Biochemist: The target is a bacterial CENP-V/GFA domain-containing protein, with this sequence: MAVSAVEGSCLCGQVRFSLLPPFEKMLHCHCARCRKGTGTGHATNLLIGKEQISWLSGEDLISRFDLPGAKSFGKWFCRSCGSPVPRLSRSGYVVVPAGSLDSDPGISPSGRIFWDSRASWSCEEGDLPTYSGYPES

The starting binder is a nanobody, numbered sequentially along its chain: QVQLVEYGGGSVQAGGYLRLSCVASGSIDFIVFMGWYRQAPGKERELVASIKLGDIIKYADSVKGRFTISRDNAKNTVYLQMNSLKPEDTAVYYCAAEVYSEDDEMYWGQGTQVTVSS

Here is the predicted structure of the unmutated complex.
């Protein structure tokens, strides 16, 4: 199966990267660290090997915060716009924020982890009314 | 939770070969590392061979050229082909897997004995 390379970028477009397939592991993580790191109910992360990523531009704009006391948790982000960007874990794999991808990686999340740590306001897909844009009125 | 089960250990004459396999089950979608460690009596457990995401392979110097690690993702199985075995390869061999989590967790198999007689 052939999936093309997938590019990604930060919100301001200055940090750019390219990911080389295959892509096998994507998940939602509902732990408190992921919620605080994203500002949302969960992180959606694509996990890849470190040789699968190439930085196209803006690598010098990446700032990182490594959480004190954590074994392998941190936040890498564009210091110009604040958007999360891929980070290299201490174990040598790369955690890609799926929302930073500019095209479809050809896989979907296969599971939720730390579901019991989810925010009280988190809900499953399909629990809410759905609108194509803003609701009418 | 990941469970690891090793197969293929046993006794062999020096110069012989064995193939170990490790089957992973449970929350396997989140495995980011699988590898083989060994521990001889009176020695520290040491890494023998590993595969990380992106097929990054590493070997201990003492086994390079003799051992080959490989995996079959469809079967969630990692293999260790051990050729040209020496008495100093005698040890309990453990399968290990690292799982993506808040603080990455390492899981271990029960171990399988490999004995190489001269």
């Amino acid at each position: 199966m052939a999936v093309s390379a997938v590019e990604g970028s930060c919100l301001c477009g200055q940090v750019r990267f390219s990911l080389l397939p295959p892509f096998e592991k994507m998940l939602h993580c509902h732990c408190a660290r992921c919620r605080k790191g994203t500002g949302t109910g969960h992180a959606t992360n694509l996990l890849i090997g470190k040789e699968q990523i190439s930085w196209l531009s803006g690598e010098d704009l990446i700032s990182r915060f490594d959480l004190p006391g954590a074994k392998s948790f941190g936040k890498w982000f564009c210091r110009s716009c604040g958007s999360p960007v891929p980070r290299l874990s201490r174990s040598g794999y790369v955690v890609v924020p799926a929302g930073s991808l500019d095209s479809d990686p050809g896989i979907s999340p296969s599971g939720r982890i730390f579901w019991d740590s989810r925010a009280s306001w988190s809900c499953e897909e399909g629990d809410l009314p759905t609108y194509s844009g803003y609701p009418e009125s | 939770q990941v469970q690891l089960v090793e197969y293929g250990g046993g006794s062999v004459q020096a110069g012989g070969y064995l193939r170990l396999s490790c089957v992973a089950s449970g929350s396997i979608d989140f495995i980011v590392f699988m590898g083989w460690y060994r521990q001889a009596p009176g020695k520290e457990r040491e890494l023998v061979a590993s595969i990380k995401l992106g097929d990054i392979i590493k070997y201990a110097d003492s086994v390079k050229g003799r051992f080959t690690i490989s995996r079959d993702n469809a079967k969630n199985t990692v293999y260790l082909q051990m050729n040209s075995l020496k008495p100093e390869d005698t040890a309990v061999y453990y399968c290990a897997a690292e799982v993506y989590s808040e603080d990455d967790e390492m899981y271990w198999g029960q171990g399988t004995q490999v004995t190489v007689s001269s």

Where do they meet?

Structural biologist: All structures and binding effects here are predictions, and none is measured. The target offers hydrophobic L27, L47, Y93 and I113, with charged E24, K25, R33 and K71 also at the site. The binder's CDR1 lies along target K25 and L27, its CDR2 reaches L47 and E51, and its CDR3 spans R33, S72 and Y93.

Biochemist: After L53Y, does predicted binding go down?

Structural biologist: Yes, it goes down. In the parent, CDR2 residue L53 rests against target K25, L47 and I48. The mutant cannot be placed reliably on the target, so it is only an inference that tyrosine fits this spot less well than leucine.

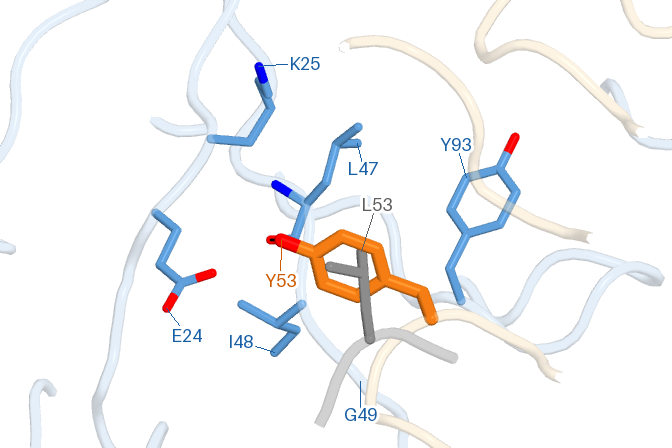
L53Y near target K25, L47 and I48, with the old side chain gray, the new one orange and target residues blue. Throughout, dashed lines are the polar contacts of just the one model drawn; the text goes by what most predictions agree on, which may be fewer bonds.

Biochemist: What does Y100F/D103K do to affinity?

Structural biologist: It is predicted to lower it. In CDR3, Y100 sits against target L27, L47, Y93 and I113 and hydrogen-bonds to N45, while D103 forms a salt bridge with target R33. Phenylalanine lacks the hydroxyl and lysine reverses the charge. Either could hurt, but no dependable pose emerges.

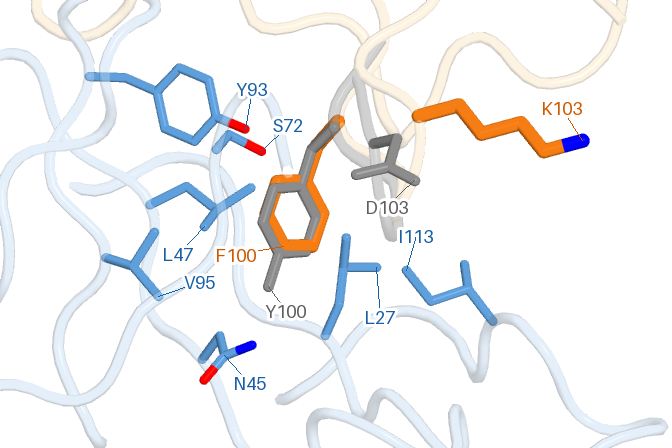
Y100F/D103K with target L27, N45, L47 and Y93.

Biochemist: Is binding lost with K52L/G54L/E102Y/D103G?

Structural biologist: Yes, modelled binding declines. The parent's K52 hydrogen-bonds to the backbone of target S91, G54 only grazes the target, and both E102 and D103 pair with target R33. Removing both acids may be costly, though the mutant's placement is too uncertain to tell.

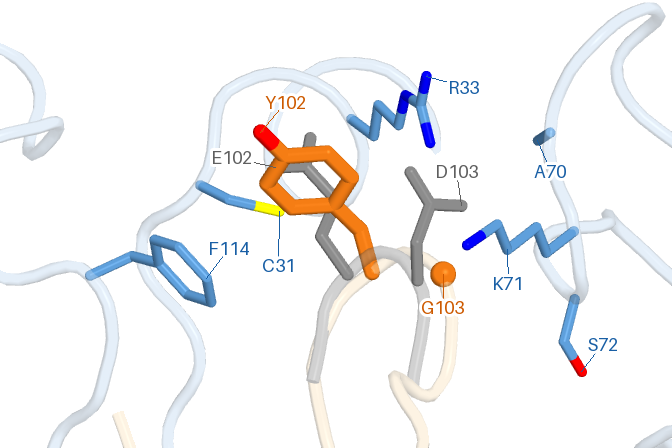
E102Y/D103G with target C31, R33, K71 and F114.

Biochemist: Does binding fall after D29N/L53I/E98G/Y100T?

Structural biologist: It is expected to fall, again without a trustworthy pose. Binder D29 and E98 ordinarily hydrogen-bond to target S110 and S91, and L53 and Y100 supply hydrophobic packing. With all three CDRs altered, no single substitution can be blamed.

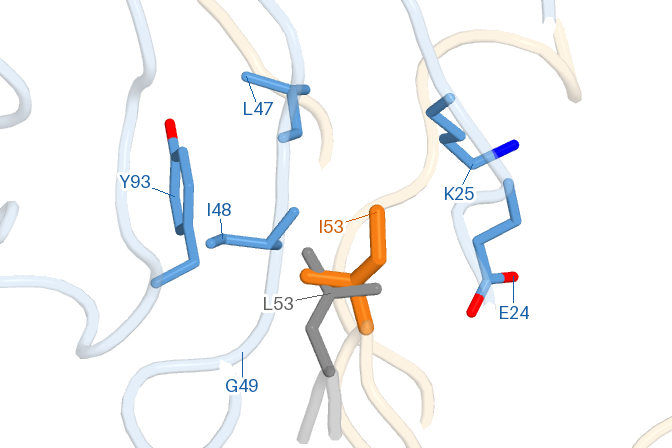
L53I with target K25, L47 and I48.

Biochemist: How does K52I/D103G affect affinity?

Structural biologist: It lowers the predicted affinity. Binder I52 trades the hydrogen bond to target S91 for packing against G92 and Y93. G103 gives up the salt bridge to target R33 and the hydrogen bond to K71's backbone. Binder D104 also loses its hold on target S91 and Y93, and binder K58 nears target K50, a like charge. The new packing apparently cannot compensate.

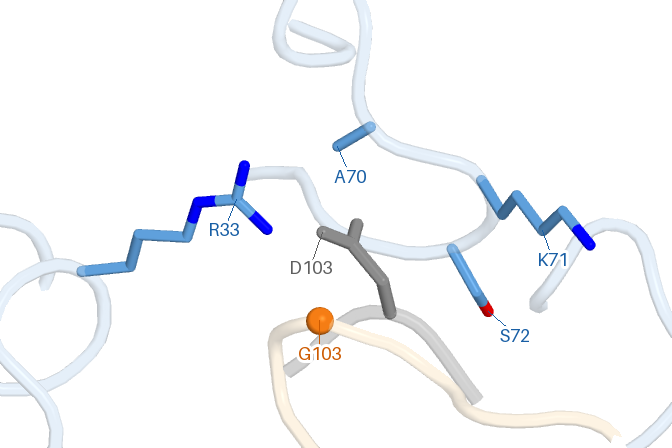
D103G with target R33, A70, K71 and S72.

Biochemist: Do we lose binding with K52G/I56F/E102D/D104E?

Structural biologist: No, the prediction is a gain, and this mutant becomes the parent. In CDR2, G52 has no lasting contact, but the larger F56 covers target K50 as well as E51. The shorter D102 loses its salt bridge to target R33 while keeping a backbone hydrogen bond. E104 still bonds to target S72 and S91 but leaves Y93, and D103 adds contacts with target A70 and S72. Broader packing and a resettled CDR3 may help, but the substitutions cannot be credited separately.

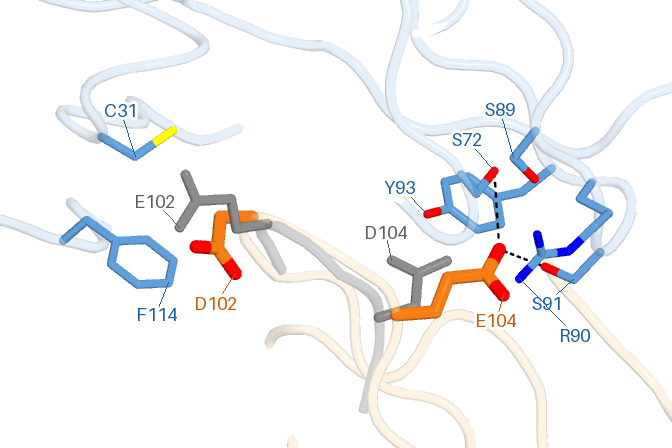
D104E/E102D with target C31, S72, S91 and F114.

Biochemist: With I28S/L53R, does binding go down?

Structural biologist: Yes, sharply, in the prediction. Binder I28 only brushes target K25, and serine loses even that. R53 still touches target L47 and I48 and forms a salt bridge with E24, but the binder's framework R71 loses its own bridge to E24. Binder D29 also loses its backbone bond to target K25. The new ion pair seems merely to replace an existing one.

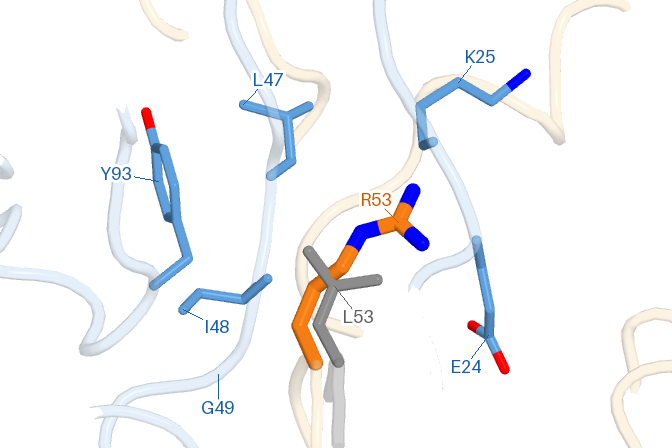
L53R with target E24, K25, L47 and I48.

Biochemist: What happens to affinity with E98Q/Y100Q/S101F/E104Q?

Structural biologist: The computed affinity drops steeply, and no reliable complex forms in the model. This neutralizes two CDR3 acids that hydrogen-bond to target S91, removes the Y100 ring, and adds bulk where S101 just skims target I113 and F114. Any of these could contribute.

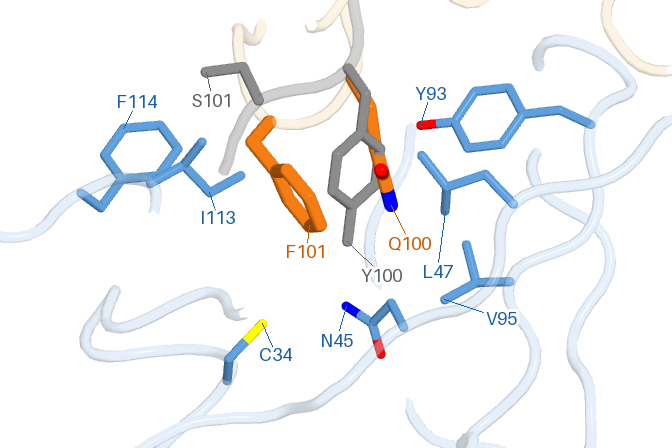
Y100Q/S101F with target N45, L47, Y93, I113 and F114.

Biochemist: Is binding lost with I31R/Y100G?

Structural biologist: Yes, a large decline is predicted, with the binder's position unresolved. Glycine removes all of Y100's side-chain packing and its bond to target N45. Arginine also puts a positive charge where I31 lightly touches target K25. Losing the ring is a plausible cause, but it is not isolated.

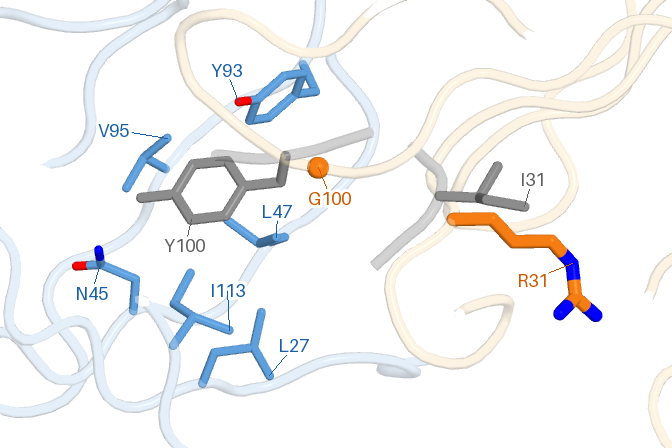
Y100G/I31R with target L27, N45, L47 and Y93.

Biochemist: After V32I/D103S, is binding weaker?

Structural biologist: Yes, it is modelled as weaker. In CDR1, I32 leans on target Y93 just as valine does. S103, however, loses the salt bridge to target R33 and the hydrogen bonds to the K71 and S72 backbone, while binder D102 leaves target F114. The contacts point to the missing aspartate as the likelier cause.

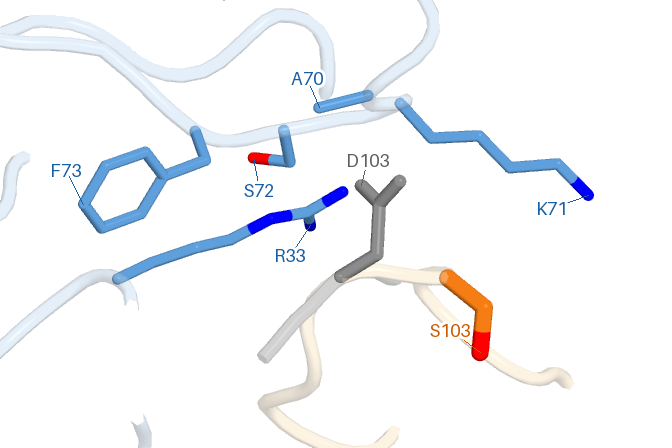
D103S with target R33, K71 and S72.

Biochemist: What does D102Y/D103S do to affinity?

Structural biologist: It reduces the expected affinity. Y102 keeps the packing on target C31 and F114 and adds R33, but loses the backbone hydrogen bond to R33. S103 again barely reaches target K71. Neither position now offers the arginine a negative charge, which may explain the drop.

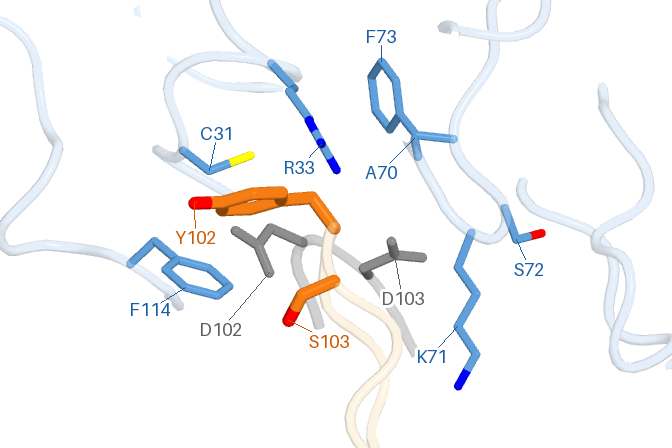
D102Y/D103S with target C31, R33, K71 and F114.

Biochemist: Does F30L/M34T cost binding?

Structural biologist: No, predicted binding improves, and both substitutions carry forward. In CDR1, L30 keeps phenylalanine's contact with target I113 but loses L27, and binder position 34 has no stable contact before or after. Elsewhere, binder G54 gains a backbone hydrogen bond to target E24. Binder D102 exchanges its backbone bond to target R33 for a salt bridge and bonds to K71's backbone, though Y100 leaves target L27. The benefit may be indirect, through a change in how the binder sits.

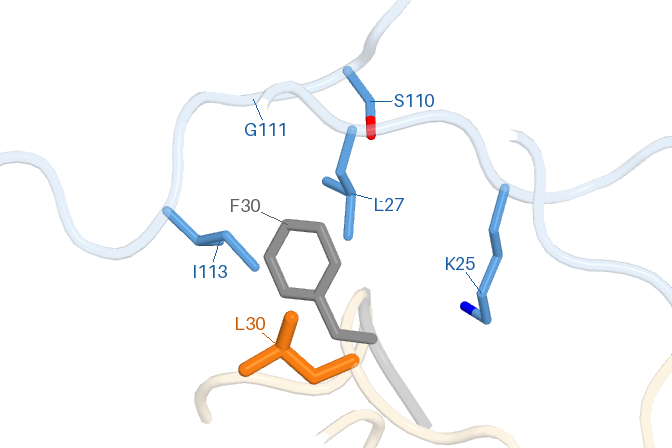
F30L with target K25, L27 and I113.

Biochemist: Does binding go down after F56I/D102L?

Structural biologist: Yes, the prediction has it going down. I56 touches target E51 but no longer K50. L102 lies against target C31 and R33, without aspartate's salt bridge or its backbone bonds to K71 and S72. Binder E104 also swaps a salt bridge to target R90 for a hydrogen bond to S91. Both substitutions shed contacts, so either may be responsible.

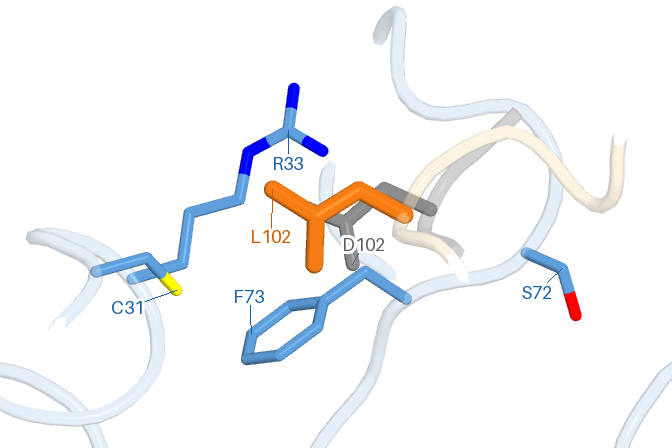
D102L with target C31, R33, S72 and F73.

Biochemist: How does affinity respond to L30V?

Structural biologist: It is predicted to rise, making this the new parent. Leucine packs against target I113, whereas valine only grazes L27 and I113. Meanwhile binder D29 gains a hydrogen bond to target S110, and L53 gains contact with target E24. Valine's own contacts do not explain the gain; perhaps a smaller side chain lets its neighbours settle closer.

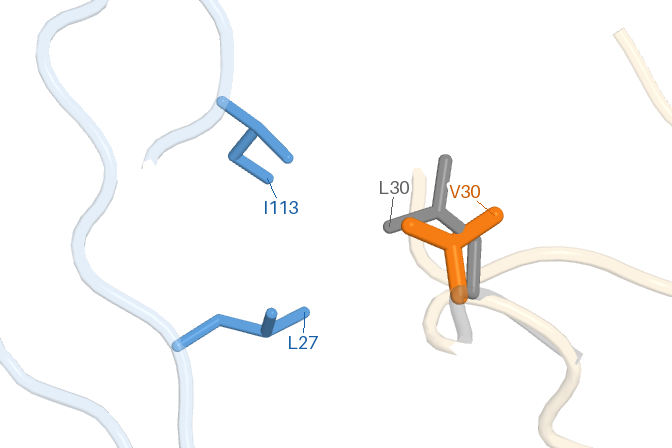
L30V with target L27 and I113.

Biochemist: Is binding lost with D102Y alone?

Structural biologist: Yes, computed binding declines. Tyrosine retains the backbone bonds to target K71 and S72 and the packing on R33 and F73, and it adds C31. What disappears is the salt bridge to R33, suggesting that charge is worth more here than extra surface.

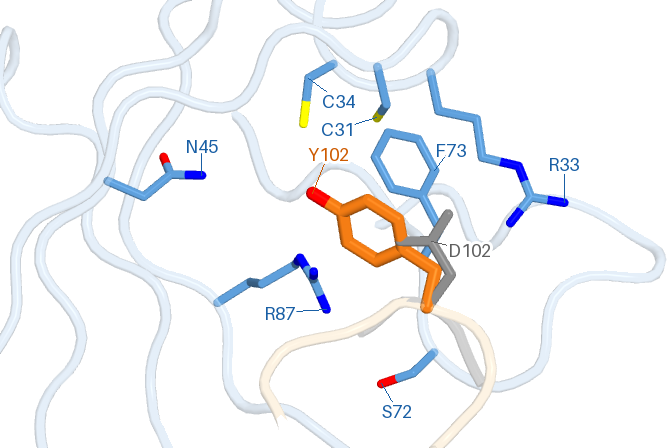
D102Y with target C31, R33, S72 and F73.

Biochemist: Which design comes out best overall?

Structural biologist: The one carrying F30V/M34T/K52G/I56F/E102D/D104E. Its predicted binding is far better than the starting binder's, and its interface is modelled with confidence. Its sequence is: QVQLVEYGGGSVQAGGYLRLSCVASGSIDVIVFTGWYRQAPGKERELVASIGLGDFIKYADSVKGRFTISRDNAKNTVYLQMNSLKPEDTAVYYCAAEVYSDDEEMYWGQGTQVTVSS

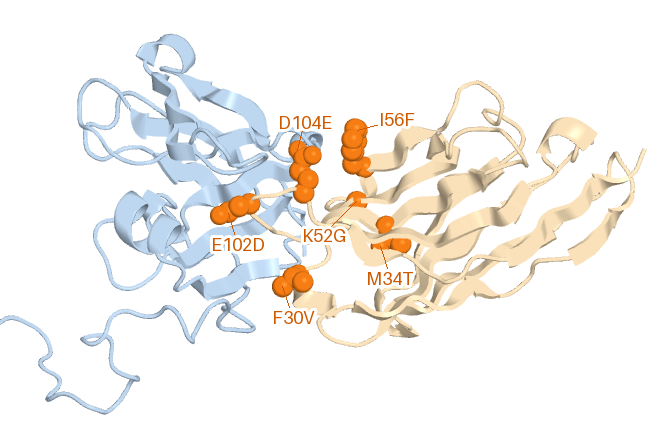
The whole final complex, with the target pale blue, the binder pale orange and side chains that differ from the start as orange spheres.

Biochemist: So what does this target want from a binder?

Structural biologist: The predictions favor hydrophobic packing flanked by acidic side chains. Binder Y100 covers target L47, Y93 and I113 and hydrogen-bonds to N45. Every mutant replacing it fares worse, although each carries other substitutions. Leucine suits binder position 53, against target K25, L47 and I48. Binder V32 and F33 also rest on target Y93, while I28 and D29 hold target K25 through backbone hydrogen bonds.

Among the charges, binder D102 pairs with target R33, E104 with target R90, and framework R71 with target E24. Binder D29 and E98 hydrogen-bond to target S110 and S91. Valine is preferred to leucine at binder position 30. F56, G52 and T34 belong to the best design, but their individual benefits are unproven.

The predictions argue against tyrosine, and probably arginine, at binder position 53, and against trading D102's charge for bulk. Replacing D103 also looks risky: it is not a main contact in the final model, but every combination removing it scores as a weaker predicted binder. Above all, they favor keeping an acid facing target R33 and the tyrosine on the hydrophobic patch.